Antibody mutations at the carrier domain of AtnA

This site on the carrier domain of the nonribosomal peptide synthetase AtnA, from Emericella nidulans, posed a mixed chemical problem. Isoleucine and methionine side chains lay between an aspartate-bearing loop and several basic residues, so an antibody had to cover nonpolar surface while accommodating nearby charges. All structures and effects on binding were computed rather than measured.

Target sequence: VPGSEAEKVIQGAVSKVLNIPAEKIALNRSFISLGGDSITAIKLMNQLRDAGVNFSIKELLRAGSIGELAGRVTSIS

Starting antibody Fv: VH: QVQLVQSGAEVKKPGSSVKVSCKASGYTFPGIYISWVRQAPGQGLEYLGYILPSLGNTNYNEKFKGRVTITADKSTSTAYMELSSLRSEDTAVYYCARSIYTPLTPNPFDVWGQGTMVTVSS VL: DVVMTQSPLSLPVTLGQPASISCRSSQSLLAVDYGTLLNWFQQRPGQSPRRLIYKVSDRSSGVPDRFSGSGSGTDFTLKISRVEAEDVGVYYCMQSTDLPFTFGQGTKLEIK

Folding the sequences together gives this model.
Amino acid sequence: VPGSEAEKVIQGAVSKVLNIPAEKIALNRSFISLGGDSITAIKLMNQLRDAGVNFSIKELLRAGSIGELAGRVTSIS
Amino acid sequence: QVQLVQSGAEVKKPGSSVKVSCKASGYTFPGIYISWVRQAPGQGLEYLGYILPSLGNTNYNEKFKGRVTITADKSTSTAYMELSSLRSEDTAVYYCARSIYTPLTPNPFDVWGQGTMVTVSS
Amino acid sequence: DVVMTQSPLSLPVTLGQPASISCRSSQSLLAVDYGTLLNWFQQRPGQSPRRLIYKVSDRSSGVPDRFSGSGSGTDFTLKISRVEAEDVGVYYCMQSTDLPFTFGQGTKLEIK
């Protein structure tokens, strides 16, 4: 799957979880810097899993950026 | 010895606001969530929102988003919930509760405050 | 919002007999890595709620082993193997997988 599709899926999920317009979610921002925390990370993980994207809570909380997370996606299934 | 101690009962008029405090002791306050839950007389439990004091992150139940504000003062280990534009339907006992999240397990609402009765009447 | 549905809403029980309370959610409560985030609370008359069970079946510290939780997916059960007088109160399930957190309607346990 192209990187831009992974980026859009992750941006969309973050948008729903944090109530930020998806177009305002810069790829160089981390989930934490956008206002995420451990509780919202659970919701984000579940929304991403439902879209075929699998990350652990630790990965979501520790990634330095949304772009970093997108770069780890090898397929959307 | 972990305790959450809330401020005393309040009687308020419709249209005013109320601010309930929740003072924590016996643990390291900033890294642990404080949530707020209410219970109208004879009714069930209803979630209002939370704060993570270390980061200042809040989340509000959309039902109350325009009227509820949750804050914390790390220096006094105290969380606050303010509900504005009070209506008679807001008459309830308001509880604070803490949640601990570790890498291994989420631990929601493991300790509760004693509750604060807020009565809204004309 | 995830809807949590309890049954029965009123549960009269003879002292010393078992009790069983059902809770159903409108969607799966699985949080991958953490497990299923279904919690049970007891509220004795005039008191604050007290957490009994978290993660479906894990008892909180100080909770007697006559309380047990089970279930998976969307169907969960709290059991009391032998009801004691101190167990009178209202029992609530709560999901903590999705925001806002939501509670069941409550089950009032009474001694016949």
């Amino acid at each position: 799957v192209p990187g831009s599709e992974a980026e859009k899926v992750i941006q969309g999920a973050v948008s729903k979880v944090l109530n930020i317009p998806a177009e305002k979610i810069a790829l160089n921002r981390s989930f934490i810097s956008l206002g995420g925390d451990s509780i919202t990370a659970i919701k984000l993980m579940n929304q991403l899993r439902d879209a075929g994207v699998n990350f652990s809570i630790k990965e979501l909380l520790r990634a330095g950026s949304i772009g970093e997370l997108a770069g780890r996606v090898t397929s959307i299934s | 010895q972990v305790q959450l101690v809330q401020s005393g009962a309040e009687v308020k008029k419709p249209g005013s606001s109320v601010k309930v405090s929740c003072k924590a002791s016996g643990y390291t306050f900033p890294g642990i969530y404080i949530s707020w839950v209410r219970q109208a007389p004879g009714q069930g439990l209803e979630y209002l929102g939370y704060i993570l004091p270390s980061l200042g992150n809040t989340n509000y139940n959309e039902k109350f988003k325009g009227r509820v504000t949750i804050t914390a003062d790390k220096s006094t280990s105290t969380a606050y919930m303010e509900l504005s534009s009070l209506r008679s339907e807001d008459t309830a006992v308001y509880y604070c509760a803490r949640s601990i999240y570790t890498p291994l397990t989420p631990n929601p609402f493991d300790v509760w405050g004693q509750g604060t009765m807020v009565t809204v009447s004309s | 919002d995830v809807v949590m549905t309890q049954s029965p809403l009123s549960l009269p029980v003879t002292l010393g007999q078992p009790a069983s309370i059902s809770c159903r959610s409108s969607q799966s409560l699985l949080a991958v890595d953490y497990g299923t985030l279904l919690n049970w609370f007891q509220q004795r008359p005039g008191q604050s709620p007290r957490r009994l069970i978290y993660k479906v079946s894990d008892r909180s510290s100080g909770v007697p082993d006559r309380f047990s939780g089970s279930g998976s997916g969307t169907d969960f059960t709290l059991k009391i193997s032998r009801v004691e007088a101190e167990d009178v109160g209202v029992y609530y399930c709560m999901q903590s997988t999705d925001l806002p957190f939501t509670f069941g309607q409550g089950t009032k346990l009474e001694i016949k």

Residues were numbered sequentially along each chain; antibody residues are marked heavy or light. In the starting model, heavy Tyr33, Tyr50 and Asn57 hydrogen-bonded to target Asp37, residues from both chains covered target Ile39 and Ile42, and light Asp98 paired with target Lys43.

(1) Heavy Tyr50Ser/Leu55Val was predicted to destabilize the starting complex severely. In CDR-H2, heavy Tyr50 had hydrogen-bonded to target Asp37 and rested against it and Ile39, while heavy Leu55 only grazed target Gly36. No reliable pose emerged. Serine was probably too short to replace tyrosine, although the two mutations were not separated.

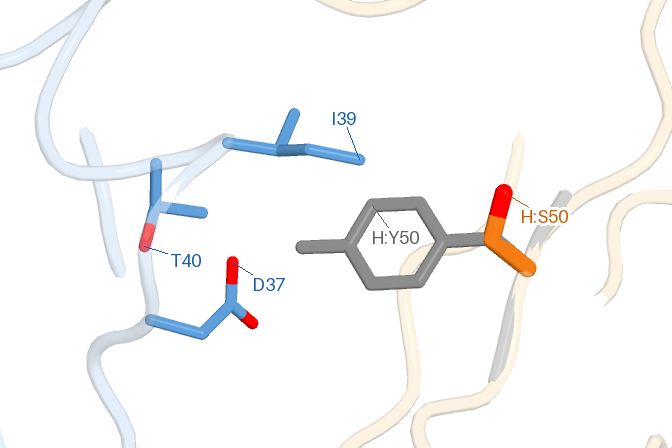
Heavy Tyr50Ser laid onto the starting pose near target Asp37, Ile39 and Thr40, with the old side chain gray, the new one orange and target residues blue. In every panel, a dashed line is a polar contact in that particular model; the text follows the consensus of the predictions, so the two can differ.

(2) Heavy Tyr33Arg gave a far poorer predicted binder than the start. This CDR-H1 tyrosine had contacted target Asp37 and Ile39, hydrogen-bonding to Asp37 and the backbone of Ser38 and Ile39. The variant could not be placed with confidence. Arginine complements an aspartate in charge, but presumably could not reproduce a hydroxyl held on a rigid ring.

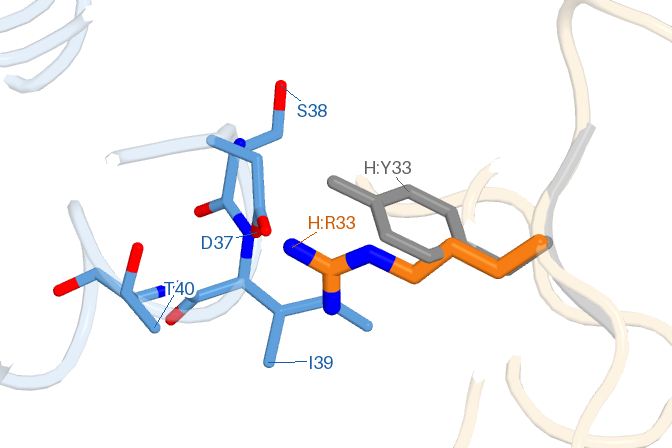
Heavy Tyr33Arg overlaid on the starting pose beside target Asp37, Ser38 and Ile39.

(3) Heavy Tyr50Lys with light Asp33Pro was expected to hurt greatly, and the binding geometry was uncertain. Lysine removed the ring and hydroxyl that had met target Asp37 and Ile39. In CDR-L1, light Asp33 had touched target Ser56 and hydrogen-bonded to the Ile57 backbone, an arrangement that proline might distort. Either mutation could have been responsible.

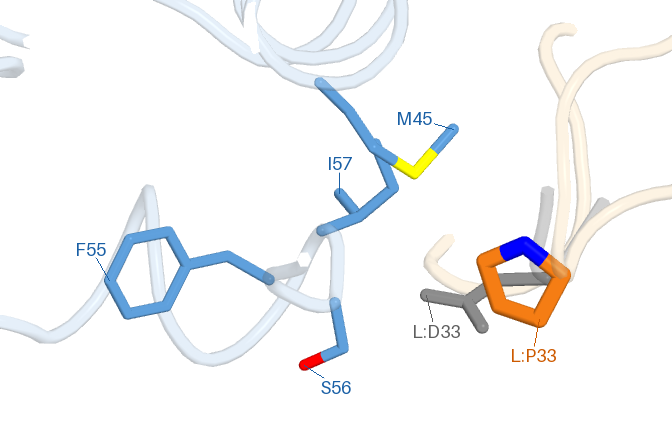
Light Asp33Pro superimposed on the starting pose near target Ser56 and Ile57.

(4) Light Ala31Arg was predicted to be highly damaging. The CDR-L1 alanine had made only glancing contact with target Ile42 and Met45. No dependable pose was available to explain the result, but a long, charged side chain may not have fitted beside these nonpolar residues.

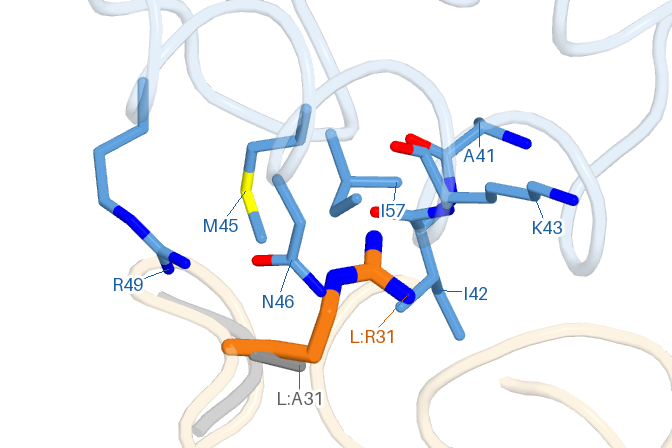
Light Ala31Arg laid onto the starting pose among target Ile42, Met45, Asn46 and Arg49.

(5) Light Leu37Phe/Asp98Glu was a much poorer predicted binder, leaving the start as the running best. Light Leu37 in CDR-L1 had brushed target Ile42, and light Asp98 in CDR-L3 had formed a salt bridge with target Lys43. Both replacements kept the chemical class but added size, so crowding was plausible, though no trustworthy pose showed it.

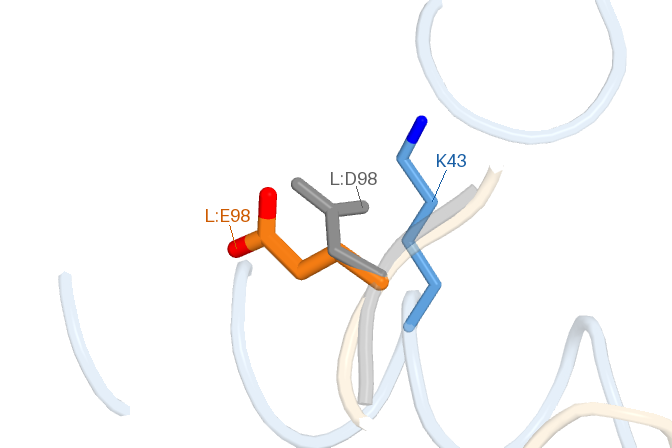
Light Asp98Glu overlaid on the starting pose beside target Lys43.

(6) Heavy Asn59His/Tyr101Phe was predicted to stabilize the complex and became the running best. Neither residue at heavy 59, in CDR-H2, touched the target consistently. In CDR-H3, heavy Phe101 kept the tyrosine's packing against target Ile39 and Ile42 but not Ser38, and a backbone hydrogen bond from light Leu99 to target Lys43 disappeared. A less polar ring may have suited the isoleucines, but the contacts alone did not explain the gain.

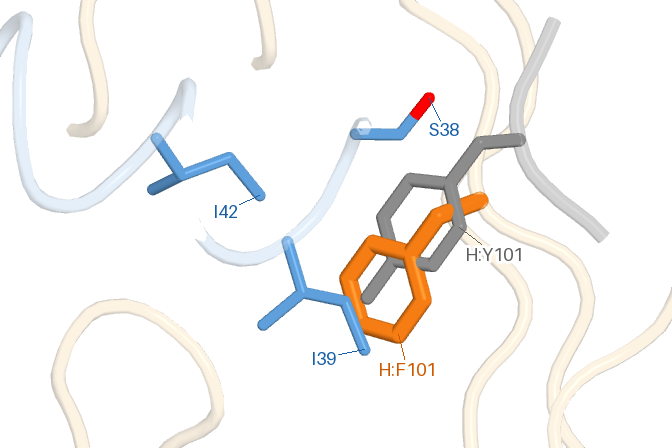
Heavy Tyr101Phe with target Ser38, Ile39 and Ile42.

(7) Heavy Leu104Asp was expected to help and was carried forward. The CDR-H3 leucine had lacked any persistent contact, whereas aspartate just reached target Lys58. Heavy Asn57 also gained a hydrogen bond to the backbone of target Gly36. Exchanging an unused nonpolar group for an acid near a lysine plausibly improved charge complementarity.

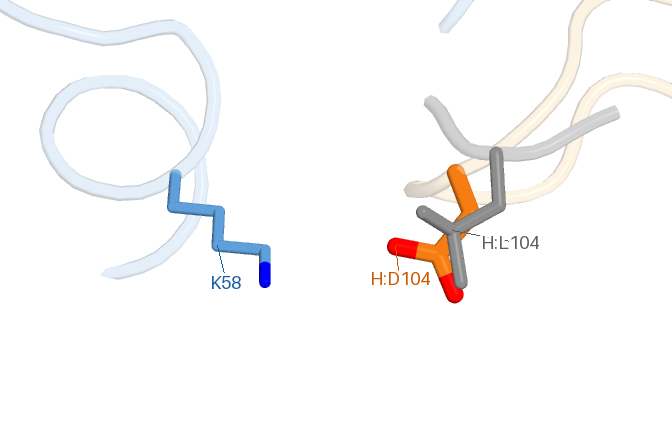
Heavy Leu104Asp beside target Lys58.

(8) For light Leu30Trp/Asp33Thr, strong destabilization was predicted relative to the running best. In CDR-L1, light Trp30 lay against target Arg49, replacing the leucine's backbone hydrogen bond to that residue. Light Thr33 preserved the packing and hydrogen bond with target Ile57 but lost Ser56. The missing bond, added bulk or loss of negative charge near a basic surface could each have contributed.

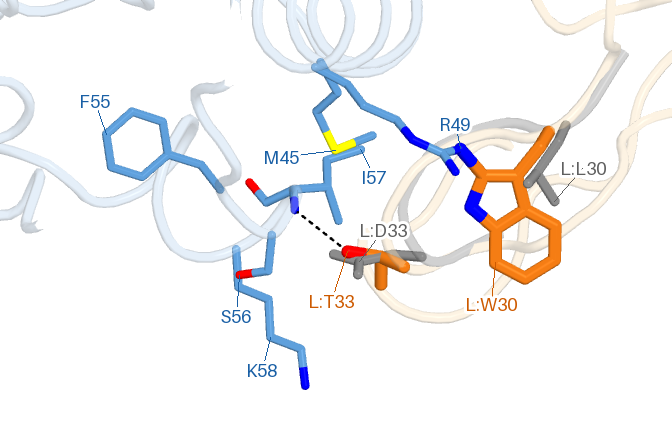
Light Leu30Trp/Asp33Thr with target Arg49, Ser56 and Ile57.

(9) Heavy Asn57Leu with light Thr97Tyr was predicted to be very damaging. In CDR-H2, leucine still touched target Asp37 but gave up the asparagine's hydrogen bonds to it and to the Gly35 and Gly36 backbone. Heavy Tyr50 also lost its bond to target Asp37, and light Val32 its contacts with target Met45 and Asn46. Light Tyr97 in CDR-L3 added hydrogen bonds to target Asn46 and Arg49, apparently without compensating.

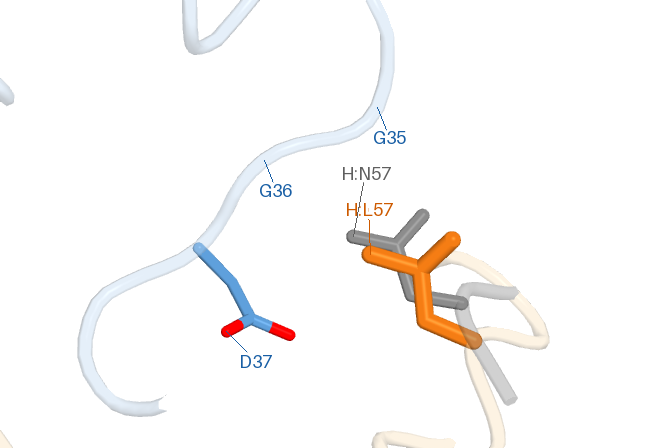
Heavy Asn57Leu with target Gly35, Gly36 and Asp37.

(10) Heavy Tyr33Phe with light Leu37Pro yielded a far poorer predicted binder. Phenylalanine retained packing against target Asp37 and Ile39 but, lacking the hydroxyl, made none of the tyrosine's hydrogen bonds. Proline lost the leucine's contact with target Ile42. Light Val32 and Asp33 also lost interactions with target Met45, Asn46 and Ile57, suggesting that CDR-L1 had shifted as well.

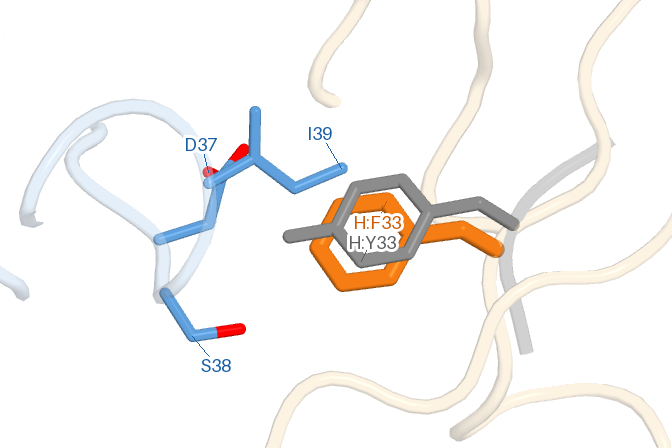
Heavy Tyr33Phe with target Asp37, Ser38 and Ile39.

(11) Light Asp98Gln alone was expected to hurt badly. The neutral amide hydrogen-bonded to target Asn46 in place of the salt bridge to Lys43. Heavy Tyr50, heavy Asn57 and light Leu30 lost hydrogen bonds, although heavy Asp104 now paired with target Arg62 and heavy Leu52 met target Asp37. The original charge pair may therefore have helped to align the wider interface.

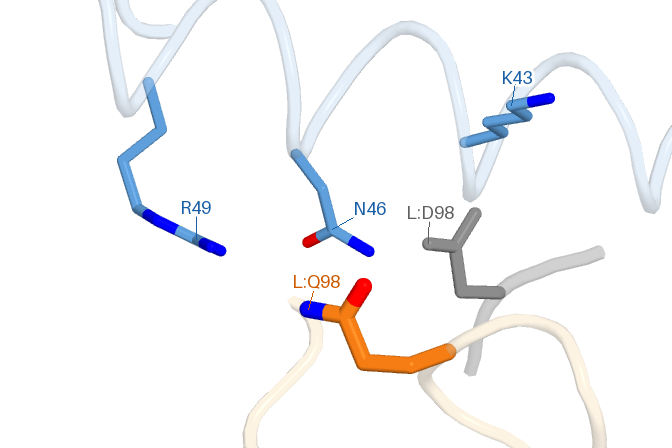
Light Asp98Gln with target Lys43, Asn46 and Arg49.

(12) Light Val32Glu was predicted to destabilize the complex. The CDR-L1 valine had nestled against target Met45 and Arg49, its backbone hydrogen-bonding to Asn46. Glutamate kept only the contact with target Met45, and light Leu37 lost its packing against target Ile42. Despite the nearby arginine, no salt bridge formed, and compact nonpolar packing seemed preferable here.

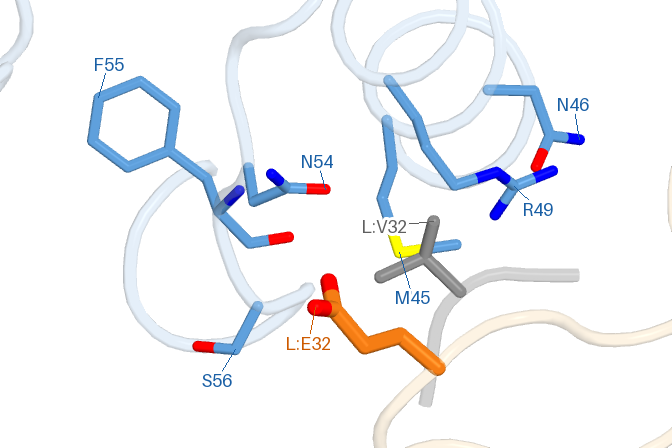
Light Val32Glu with target Met45, Asn46 and Arg49.

(13) Heavy Leu55Arg/Pro103Ile was predicted to be advantageous, and both mutations entered the running best. In CDR-H3, proline had only skimmed target Lys58, whereas isoleucine packed against both Lys58 and Leu61. Heavy 55 traded a marginal contact with target Gly36 for one with Ile32, and heavy Asn57 gained packing against target Asp37. Fuller nonpolar contact was a likely explanation, but neither mutation was tested alone.

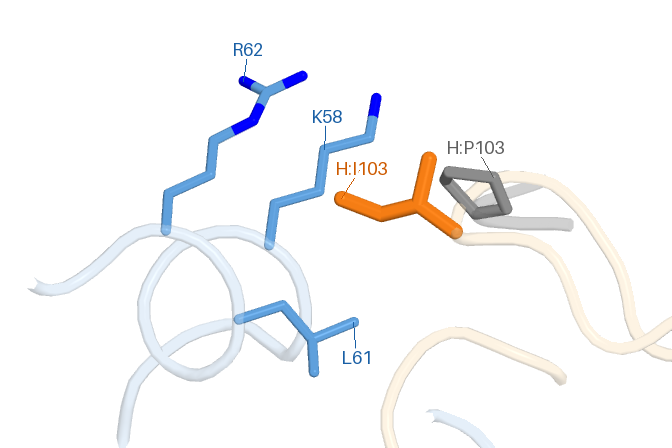
Heavy Pro103Ile with target Lys58, Leu61 and Arg62.

(14) Heavy Ile103Glu with light Val32Tyr made a poorer predicted binder. Glutamate stayed against target Lys58 and formed a salt bridge with Arg62 but left Leu61. Tyrosine hydrogen-bonded to target Met45, Asn46 and Arg49, while heavy Asp104 and light Asp33 gained polar contacts with target Lys58. However, heavy Tyr50 and Asn57 no longer packed against target Asp37, nor light Leu37 against target Ile42. The added polar interactions, which must compete with water, may not have repaid the lost packing.

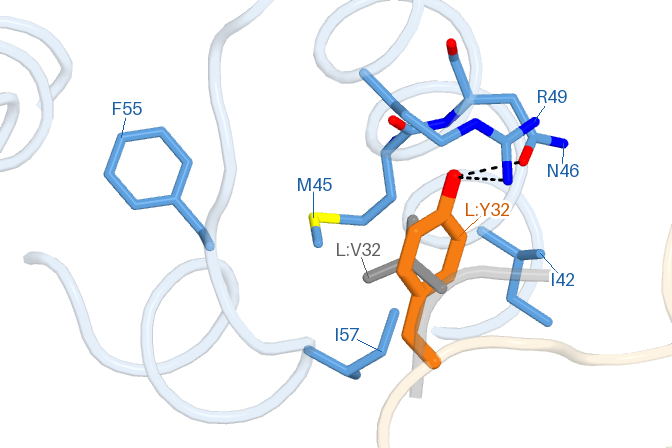
Light Val32Tyr with target Ile42, Met45, Asn46 and Arg49.

(15) The reversion heavy His59Asn was predicted to be tolerated, with essentially no change, and histidine was retained. Asparagine made faint contact with target Thr40, where histidine had no regular partner, and heavy Asn57 lost its packing against target Asp37. This indifference suggested that heavy Tyr101Phe had supplied the gain in design 6, although the background now differed.

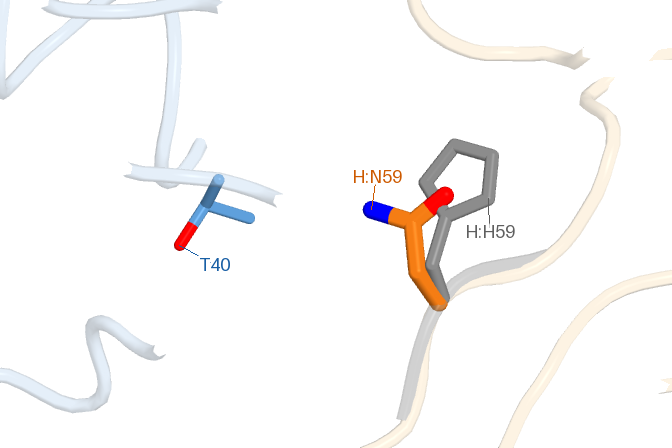
Heavy His59Asn beside target Thr40.

(16) Light Tyr34Phe/Thr97Ala was expected to hurt. In CDR-L1, phenylalanine covered target Ile42 and Ile57 as tyrosine had. Alanine lost the threonine's backbone hydrogen bond to target Asn46 and only grazed Asn46 and Ile42. Packing also lapsed between heavy Asn57 and target Asp37, and between heavy Ile103 and target Leu61. Since alanine has the same backbone groups, a shift in pose caused by either mutation was plausible.

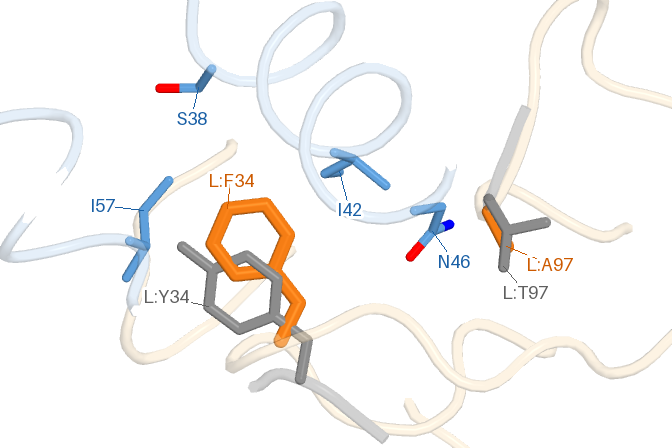
Light Tyr34Phe/Thr97Ala with target Ile42, Asn46 and Ile57.

The best overall was design 13, which carried heavy Leu55Arg/Asn59His/Tyr101Phe/Pro103Ile/Leu104Asp and an unchanged light chain. It was a far better predicted binder than the start, with a confidently modelled interface.

Final sequence: VH: QVQLVQSGAEVKKPGSSVKVSCKASGYTFPGIYISWVRQAPGQGLEYLGYILPSRGNTHYNEKFKGRVTITADKSTSTAYMELSSLRSEDTAVYYCARSIFTIDTPNPFDVWGQGTMVTVSS VL: DVVMTQSPLSLPVTLGQPASISCRSSQSLLAVDYGTLLNWFQQRPGQSPRRLIYKVSDRSSGVPDRFSGSGSGTDFTLKISRVEAEDVGVYYCMQSTDLPFTFGQGTKLEIK

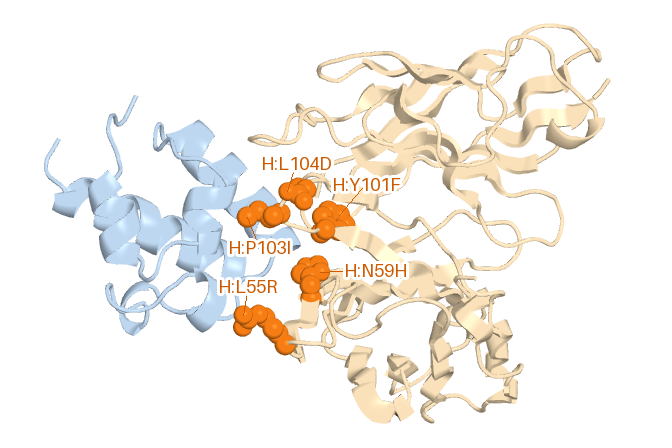
The final complex, with the target pale blue, the antibody pale orange and side chains differing from the start as orange spheres.

The predictions favored a hydrogen-bond network around target Asp37, built from tyrosines at heavy 33 and 50 and asparagine at heavy 57, together with aspartate at light 98 opposite target Lys43. Of these positions, only heavy 33 and light 98 were mutated alone. Target Ile39 and Ile42 were covered by aromatic and aliphatic residues, including heavy Phe101 and light Tyr34, Leu37, Leu99 and Phe101. In CDR-H3, the favored combination was phenylalanine at heavy 101, a branched nonpolar residue at heavy 103 reaching target Leu61, and an acid at heavy 104 near target Lys58. Heavy 59 accepted histidine or asparagine.

Near target Met45, the predictions favored small nonpolar residues at light 31 and 32 over long, charged ones. They also disfavored designs that removed partners of target Asp37, neutralized light 98, put proline at light 33 or 37, or gained polar contacts at the expense of existing packing.